Nanobody substitutions against an HNH endonuclease motif protein

A phenylalanine on a short helix is the most distinctive residue of this site, which lies near the C-terminus of an Enterobacteriaceae protein containing an HNH endonuclease signature motif. Around it are a short strand and loops with both polar and hydrophobic side chains. The binder is a 125-residue nanobody. Nothing here is measured: every structure is a prediction, and every effect rests on a computed assessment of the interface.

Target sequence: MQARIGQGNFRAECLRLYPAGPVTGITFQPLLRASHIKPWSACQTAKERLDPHNGLMLAAHIDTLFDSGWISFANEGDILISNHLDFVTCDKLNLPERIIALPKSSYNYLQWHREYIFKG

Starting nanobody: DVQLVESGGGLVNPGGSLRLSCAASGRNISDYPIGWFRQAPGKEREFVVAISDDGRTVDAVSLEGRFTISRDNAKNTVYLQINSLRPEDTAVYYCASKEPRRYYGTSFRKRADYWGQGTLVTVSS

Predicted complex (target, then binder):
Amino acid sequence: MQARIGQGNFRAECLRLYPAGPVTGITFQPLLRASHIKPWSACQTAKERLDPHNGLMLAAHIDTLFDSGWISFANEGDILISNHLDFVTCDKLNLPERIIALPKSSYNYLQWHREYIFKG
Amino acid sequence: DVQLVESGGGLVNPGGSLRLSCAASGRNISDYPIGWFRQAPGKEREFVVAISDDGRTVDAVSLEGRFTISRDNAKNTVYLQINSLRPEDTAVYYCASKEPRRYYGTSFRKRADYWGQGTLVTVSS
Repeated sequence: MQARIGQGNFRAECLRLYPAGPVTGITFQPLLRASHIKPWSACQTAKERLDPHNGLMLAAHIDTLFDSGWISFANEGDILISNHLDFVTCDKLNLPERIIALPKSSYNYLQWHREYIFKG
Repeated sequence: DVQLVESGGGLVNPGGSLRLSCAASGRNISDYPIGWFRQAPGKEREFVVAISDDGRTVDAVSLEGRFTISRDNAKNTVYLQINSLRPEDTAVYYCASKEPRRYYGTSFRKRADYWGQGTLVTVSS
């Protein structure tokens, strides 16, 4: 067992919130990762670390973009794409303009991500 | 204030070639992505080709490499070379560019911020 304590419960709860990945529409769960919005290491409490509203179900490449701050999300679901993301790569990614509106319980985590992770 | 003015459209025989120009003013074309879209009668506007501020290009795969973008920074002008013209290439061709500021939620292929008035290319059948 090399996962963080509680990661199994976190994934299961995130899958209840997101039966399809919100960016890609993928429903085949083995391709989706339960990605923290506010990173696990930046969380101050176990409640934040385990809160499924601090998570998104993301395909691996989307997870990489999000965790490194190349993309973020507005509360209403607009995808924010960094000005520093390579032009050709952005074109190839074919990202949607908007995803589903995100739950209000995620808004504080999303604000943190936009402020501290997103490269702008 | 960015202004884009297309020229070079006209009537061309199938198999022919045409070069369109897009003269930009208000900003240097080397500072932002710029490219071409087209709209055939009764169809939605579609992406053709674009060039980034660092000179790399992307194009629509369905156009089979027949469309080549280039730029002349000294003239602040972007060109579209169209080869092996086909009747289905008949369309109004638009020059378009992205705002060089903070990115606004999609790729150039899906949305541009500034548009020219268009130049008509007609390929005889």

Residues are numbered sequentially along each chain, not by an antibody scheme. Each mutant is made from the working design, the best one so far, and compared with it.

1. Y32D+K98Q+R102E changes Tyr32 in CDR1 and Lys98 and Arg102 in CDR3. The starting nanobody has no reliably modelled position on the target, so their original contacts are unknown. The likely effect of Y32D+K98Q+R102E is that binding gets stronger, and this mutant becomes the working design. Glu102 makes two hydrogen bonds through its main chain to the target's Asn83, one of them backbone to backbone, while Asp32 and Gln98 have no lasting target contact. The lower net charge may help CDR3 settle against the target, but the three substitutions arrive together and none can be credited alone.

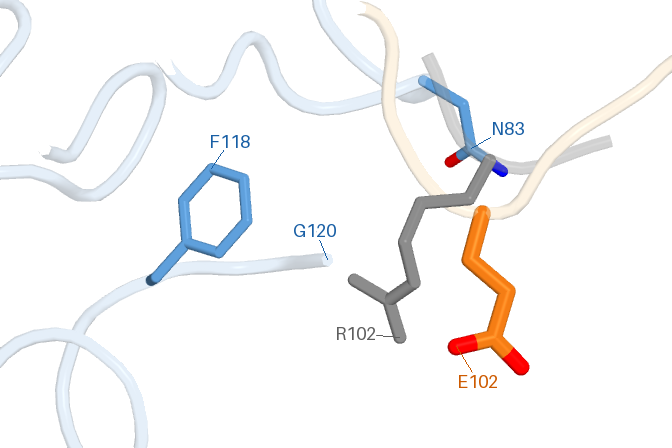
R102E near the target's Asn83, Phe118 and Gly120, with the old side chain in gray, the new one in orange and target residues in blue. In every panel, a dashed line is a polar contact in that particular model; the text goes by what most predictions agree on, which may be fewer bonds.

2. I51Y+R101K alters Ile51 in CDR2, which grazes the target's Phe87, and Arg101 in CDR3, whose backbone hydrogen bonds to the target's Asn83. For this mutant, we'd expect binding to be much weaker than the working design's. No dependable complex is predicted. Lysine keeps both the charge and the backbone groups of arginine, so the bulky tyrosine distorting CDR2 is a plausible cause, though a need for arginine itself is not excluded.

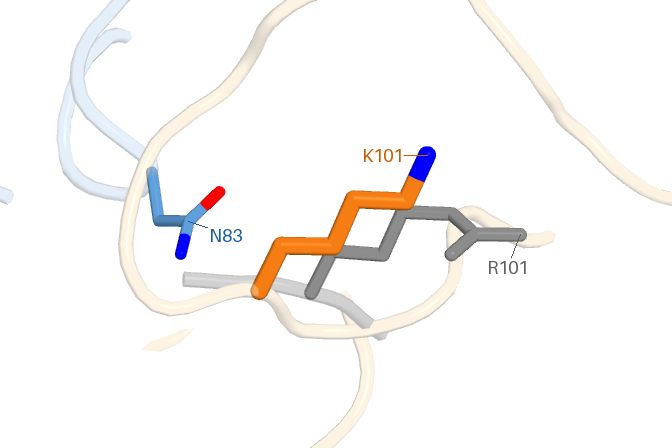
R101K beside the target's Asn83.

3. S52I+G105V+R109H touches three contact points. Ser52 in CDR2 rests against the target's Phe87; in CDR3, Gly105 lightly meets the target's Ile79, Ile81 and Glu97, and Arg109 forms a salt bridge with its Asp91. The mutant is likely to bind the target far less avidly than the working design. Its placement becomes uncertain. Two branched side chains may crowd spots suited to small residues, and histidine, short and mostly neutral, is a poor stand-in for arginine in a salt bridge.

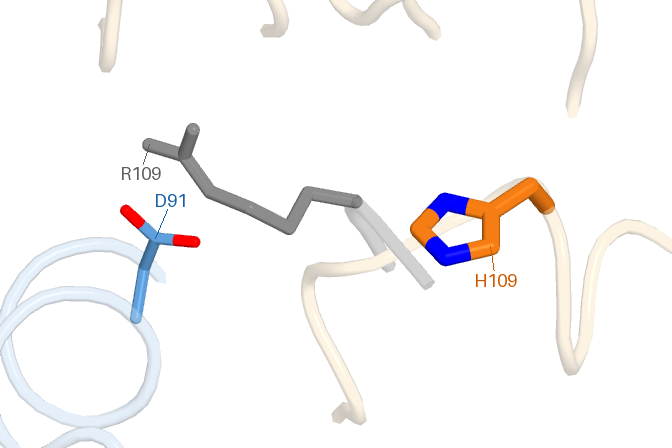
R109H and the target's Asp91, with the mutant overlaid on the working design's pose.

4. F108Y adds a hydroxyl to Phe108 in CDR3, whose ring lies against the target's Phe87. The predicted affinity of the mutant, set against the working design, comes out far behind. The nanobody no longer has a well-defined position on the target. This single substitution suggests a snug, nonpolar space at the tip of the ring, where a hydroxyl would clash or be buried without a hydrogen bond partner.

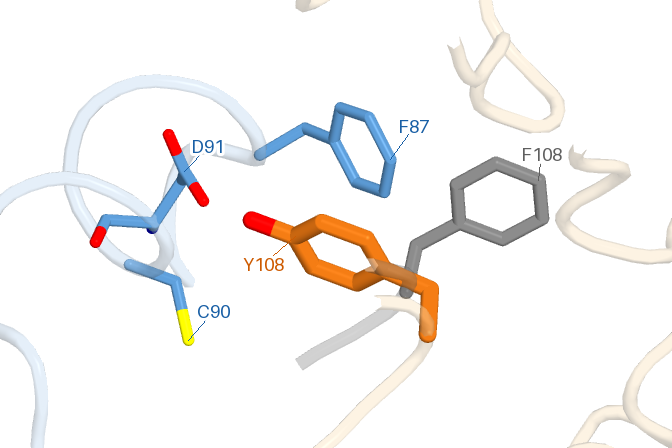
F108Y among the target's Phe87, Cys90 and Asp91.

5. V58L+Y103F lengthens Val58 in CDR2, which contacts the target's Phe87 and Asp91, and removes the hydroxyl from Tyr103 in CDR3, which lies against the target's Leu80 and Phe118. If both substitutions are made, binding is likely to be much poorer. The prediction offers no trustworthy arrangement of the two chains. Leucine may fit badly where the shorter valine sits, or the tyrosine hydroxyl may matter in a way its contacts do not reveal.

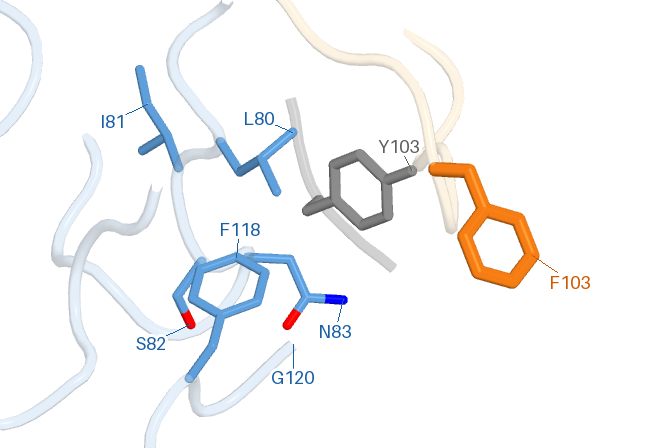
Y103F near the target's Leu80, Asn83 and Phe118, with the mutant overlaid on the working design's pose.

6. S52W+Y103I replaces the nanobody's Ser52, next to the target's Phe87, and its Tyr103, which covers the target's Leu80 and Phe118. The likely effect is that binding gets much weaker. Where the mutant docks is unresolved. Tryptophan probably needs far more room than serine leaves beside Phe87, and isoleucine lacks the reach and flat face of tyrosine. Either could be enough.

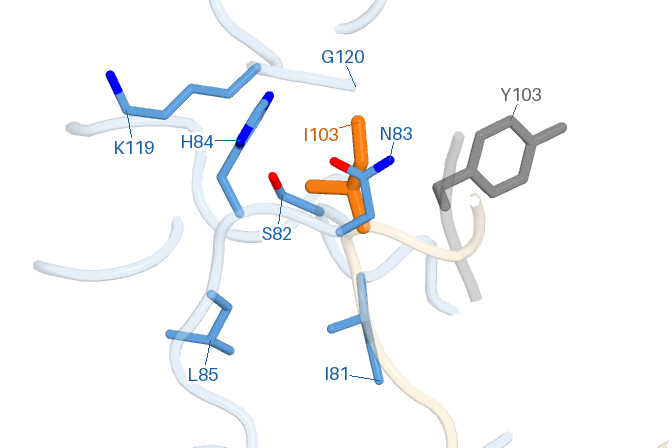
Y103I near the target's Ile81, Ser82, Asn83 and Gly120, with the mutant overlaid on the working design's pose.

7. R109F puts an aromatic ring in place of the CDR3 arginine that pairs with the target's Asp91. For the R109F mutant, we'd expect binding to be far weaker than the working design's. No convincing bound structure emerges. Phenylalanine offers a carboxylate neither charge nor hydrogen bond donors, and since it is the only substitution, the salt bridge looks like an important anchor.

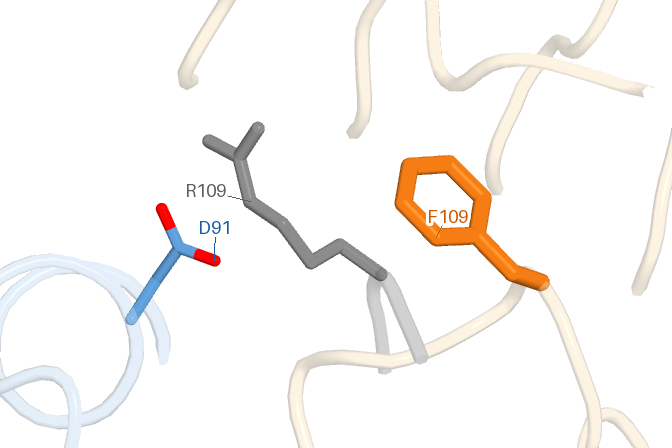
R109F and the target's Asp91, with the mutant overlaid on the working design's pose.

8. R101I+T106F changes two CDR3 residues: Arg101, with its backbone hydrogen bond to the target's Asn83, and Thr106, which leans on the target's Glu97 and hydrogen bonds to it. This mutant is likely to bind much less avidly than the working design. Its contacts cannot be reliably modelled. Phenylalanine would set a large nonpolar ring beside an acid, and the branched isoleucine could shift the backbone facing Asn83. The pair does not separate these possibilities.

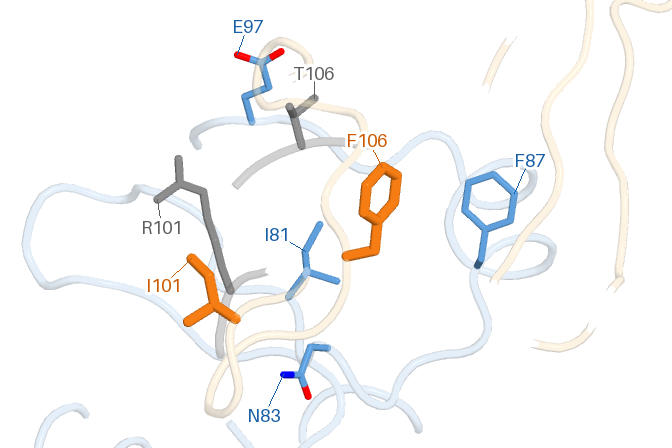
R101I+T106F with the target's Ile81, Asn83, Phe87 and Glu97, with the mutant overlaid on the working design's pose.

9. I34L+R56G changes Ile34 in CDR1, which has no persistent target contact, and Arg56 in CDR2, which forms a salt bridge with the target's Asp86 and lies against its Val88. The predicted affinity, set against the working design, comes out far ahead, and both substitutions are carried forward. Leu34 stays off the target, and Gly56 only brushes the target's Phe87 and Val88. The nanobody's Pro33 now meets Phe87, its Val58 moves from Phe87 to Val88, and its Thr106 loses the hydrogen bond to the target's Glu97. CDR1 and CDR2 seem to reseat around the helix in a way that outweighs the lost salt bridge, whether through the flexible glycine, repacking by leucine, or both.

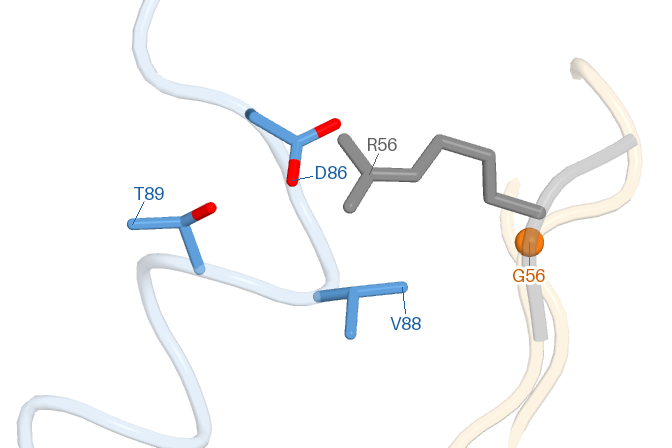
R56G beside the target's Asp86, Val88 and Thr89.

10. G56Y puts a large side chain on the CDR2 glycine that skims the target's Phe87 and Val88. If G56Y is made, binding is likely to be much poorer. Tyr56 makes only the same faint contacts, and the nanobody's Val58 regains its contact with Phe87. These small changes do not explain so large a loss. The loop may prefer a backbone shape that glycine adopts most easily, which would also fit the gain seen when Arg56 is replaced.

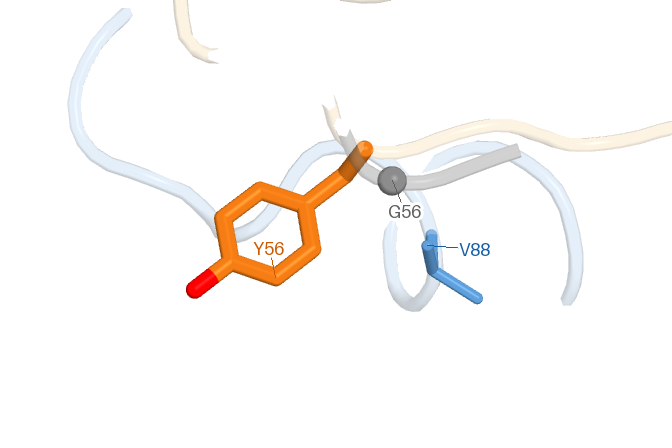
G56Y next to the target's Val88.

11. Y103I, now on its own, replaces the CDR3 tyrosine that spans the target's Leu80, Phe118 and Gly120. The likely effect of Y103I is that binding gets much weaker. The model cannot settle on a bound position. Hydrophobicity alone is evidently not enough on this patch. Since the mutant carrying phenylalanine here also fares badly, the full tyrosine may be preferred, although only isoleucine is tested alone.

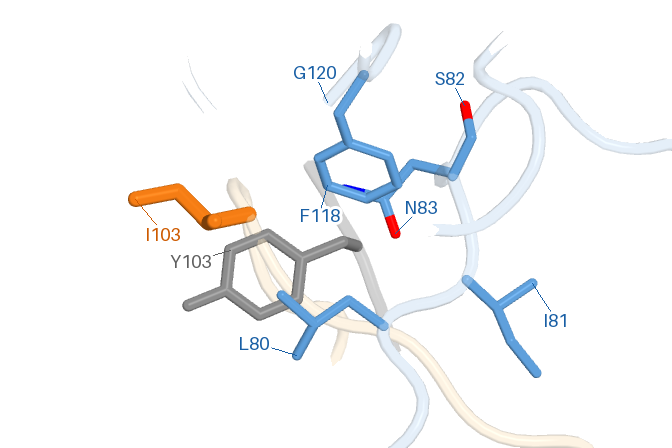
Y103I among the target's Leu80, Asn83, Phe118 and Gly120.

12. S107A+R109Y changes Ser107 in CDR3, in glancing contact with the target's Ile81, Cys90 and Asp91, along with Arg109, the salt bridge partner of Asp91. We'd expect this mutant's binding to be far weaker than the working design's. The complex is too uncertain to assign contacts. Tyrosine can donate a hydrogen bond but has no positive charge, so the result echoes R109F and says little about Ala107.

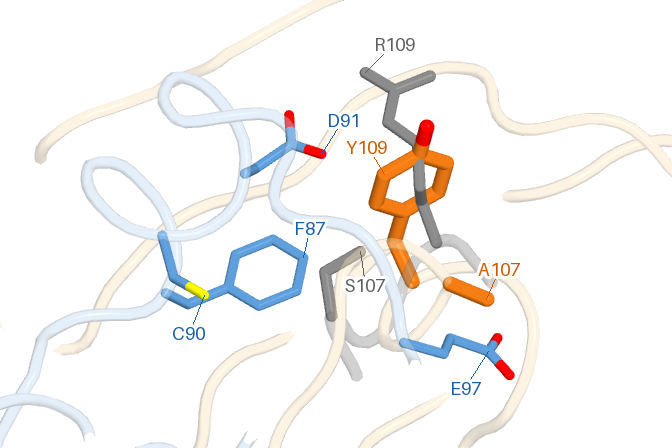
S107A+R109Y near the target's Phe87, Cys90, Asp91 and Glu97.

13. V58A+T106F+R109E alters Val58 in CDR2, which sits against the target's Val88 and Asp91, and two CDR3 residues, Thr106 beside the target's Glu97 and Arg109 paired with its Asp91. The mutant is likely to bind far less avidly than the working design. No credible docking is found. Glutamate facing Asp91 should turn attraction into repulsion, while the reduced packing of Ala58 and the bulk of Phe106 may add to the loss.

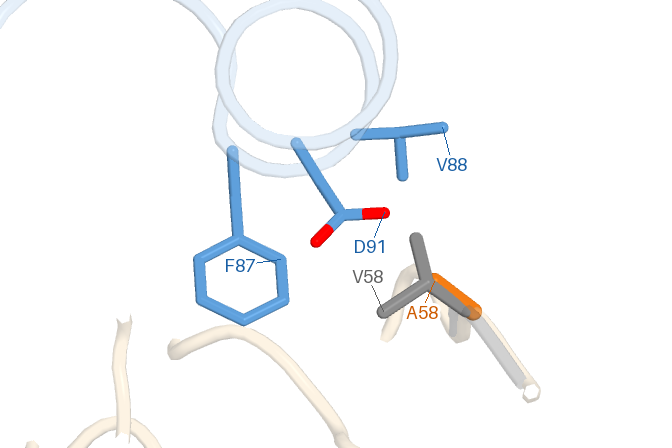
V58A near the target's Phe87, Val88 and Asp91, with the mutant overlaid on the working design's pose.

14. I51V trims one carbon from Ile51 in CDR2, which has only marginal contact with the target's Phe87. The predicted affinity of the I51V mutant, set against the working design, comes out ahead, and the substitution is kept. Val51 touches Phe87 just as lightly, so the contacts do not account for the gain. A smaller residue may let CDR2 sit more comfortably, consistent with the poor showing of the mutant carrying tyrosine here.

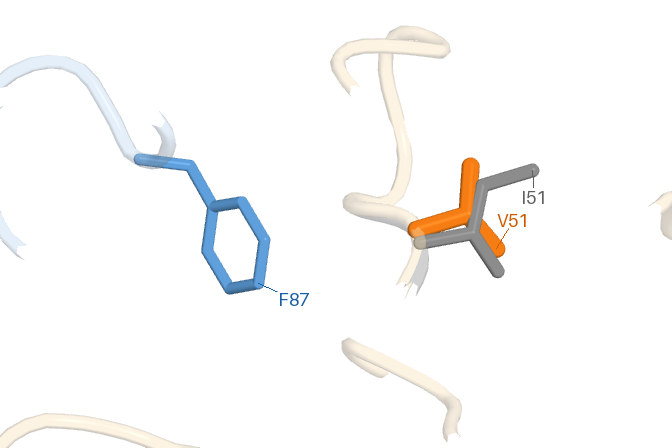
I51V beside the target's Phe87.

15. Y104D replaces Tyr104 in CDR3, which makes a backbone-to-backbone hydrogen bond with the target's Ile81 and rests against its Asn83. If Y104D is made, binding is likely to be much poorer. The nanobody loses its defined position on the target. Aspartate has the same backbone groups, so the side chain presumably matters: the ring may cover Asn83 and hold the loop against the strand in a way a short, charged group cannot.

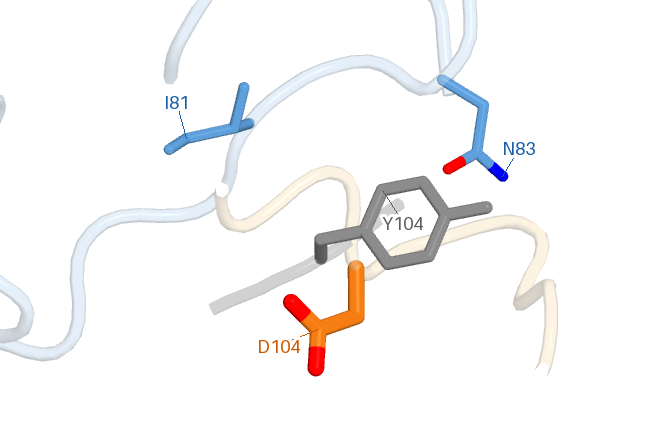
Y104D with the target's Ile81 and Asn83.

16. P33F+G56I+K110Y changes one residue in each CDR. Pro33 lies against the target's Phe87, Gly56 grazes its Phe87 and Val88, and Lys110 hydrogen bonds to its Asn94 and the backbone of its Leu95. The likely effect is that binding gets much weaker. The two chains have no reliable predicted arrangement. Added bulk may crowd the helix at positions 33 and 56, and tyrosine is unlikely to reproduce the bonds made by the lysine's amino group, but the causes cannot be separated.

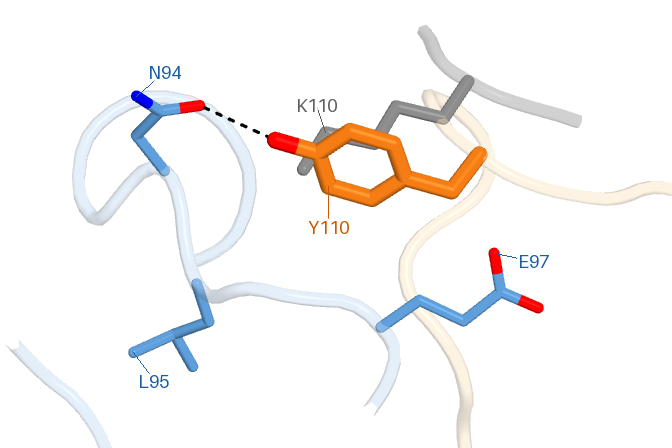
K110Y near the target's Asn94, Leu95 and Glu97.

The best design overall is mutant 14, which carries Y32D+I34L+I51V+R56G+K98Q+R102E. It has a confidently modelled interface and is predicted to bind much more strongly than the starting nanobody.

Final nanobody: DVQLVESGGGLVNPGGSLRLSCAASGRNISDDPLGWFRQAPGKEREFVVAVSDDGGTVDAVSLEGRFTISRDNAKNTVYLQINSLRPEDTAVYYCASQEPREYYGTSFRKRADYWGQGTLVTVSS

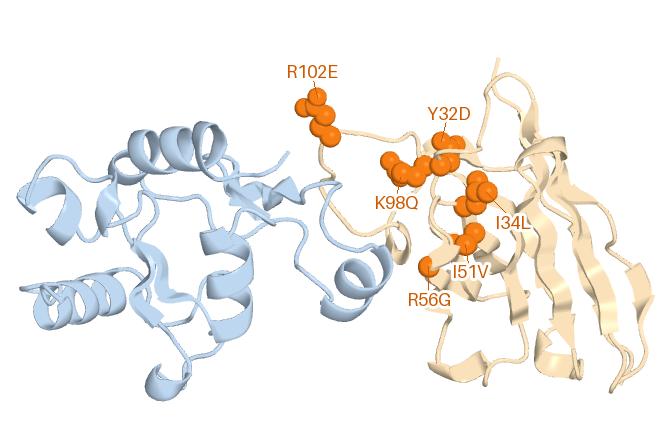
The whole final complex, with the target in pale blue, the nanobody in pale orange and side chains that differ from the start as orange spheres.

The predictions favor a binder that encloses the target's Phe87 with one unsubstituted aromatic ring, Phe108, and the compact Pro33, Ala50 and Ser52. Nearby, they favor valine at binder position 51 and glycine at 56, with Val58 resting against the target's Val88 and Asp91. Along the strand and the following loop, binder residues 101, 102 and 104 use their backbone to hydrogen bond with the target's Ile81 and Asn83. Tyrosine is the preferred side chain at 103, over the target's Leu80 and Phe118, and at 104, against its Asn83.

On the polar side of the site, the predictions favor positive residues on the binder: Arg109 for the target's Asp91, Lys110 for its Asn94 and Leu95 backbone, and Arg111 for a salt bridge with its Glu97, which the small Thr106 also touches. Of these, only Arg109 is tested alone. Single substitutions argue against a hydroxyl on Phe108, loss of the charge at 109, loss of the aromatic rings at 103 and 104, and bulk at 56. Larger residues at 33, 51, 52, 105 and 106 also look unfavorable, though that evidence comes only from combined substitutions.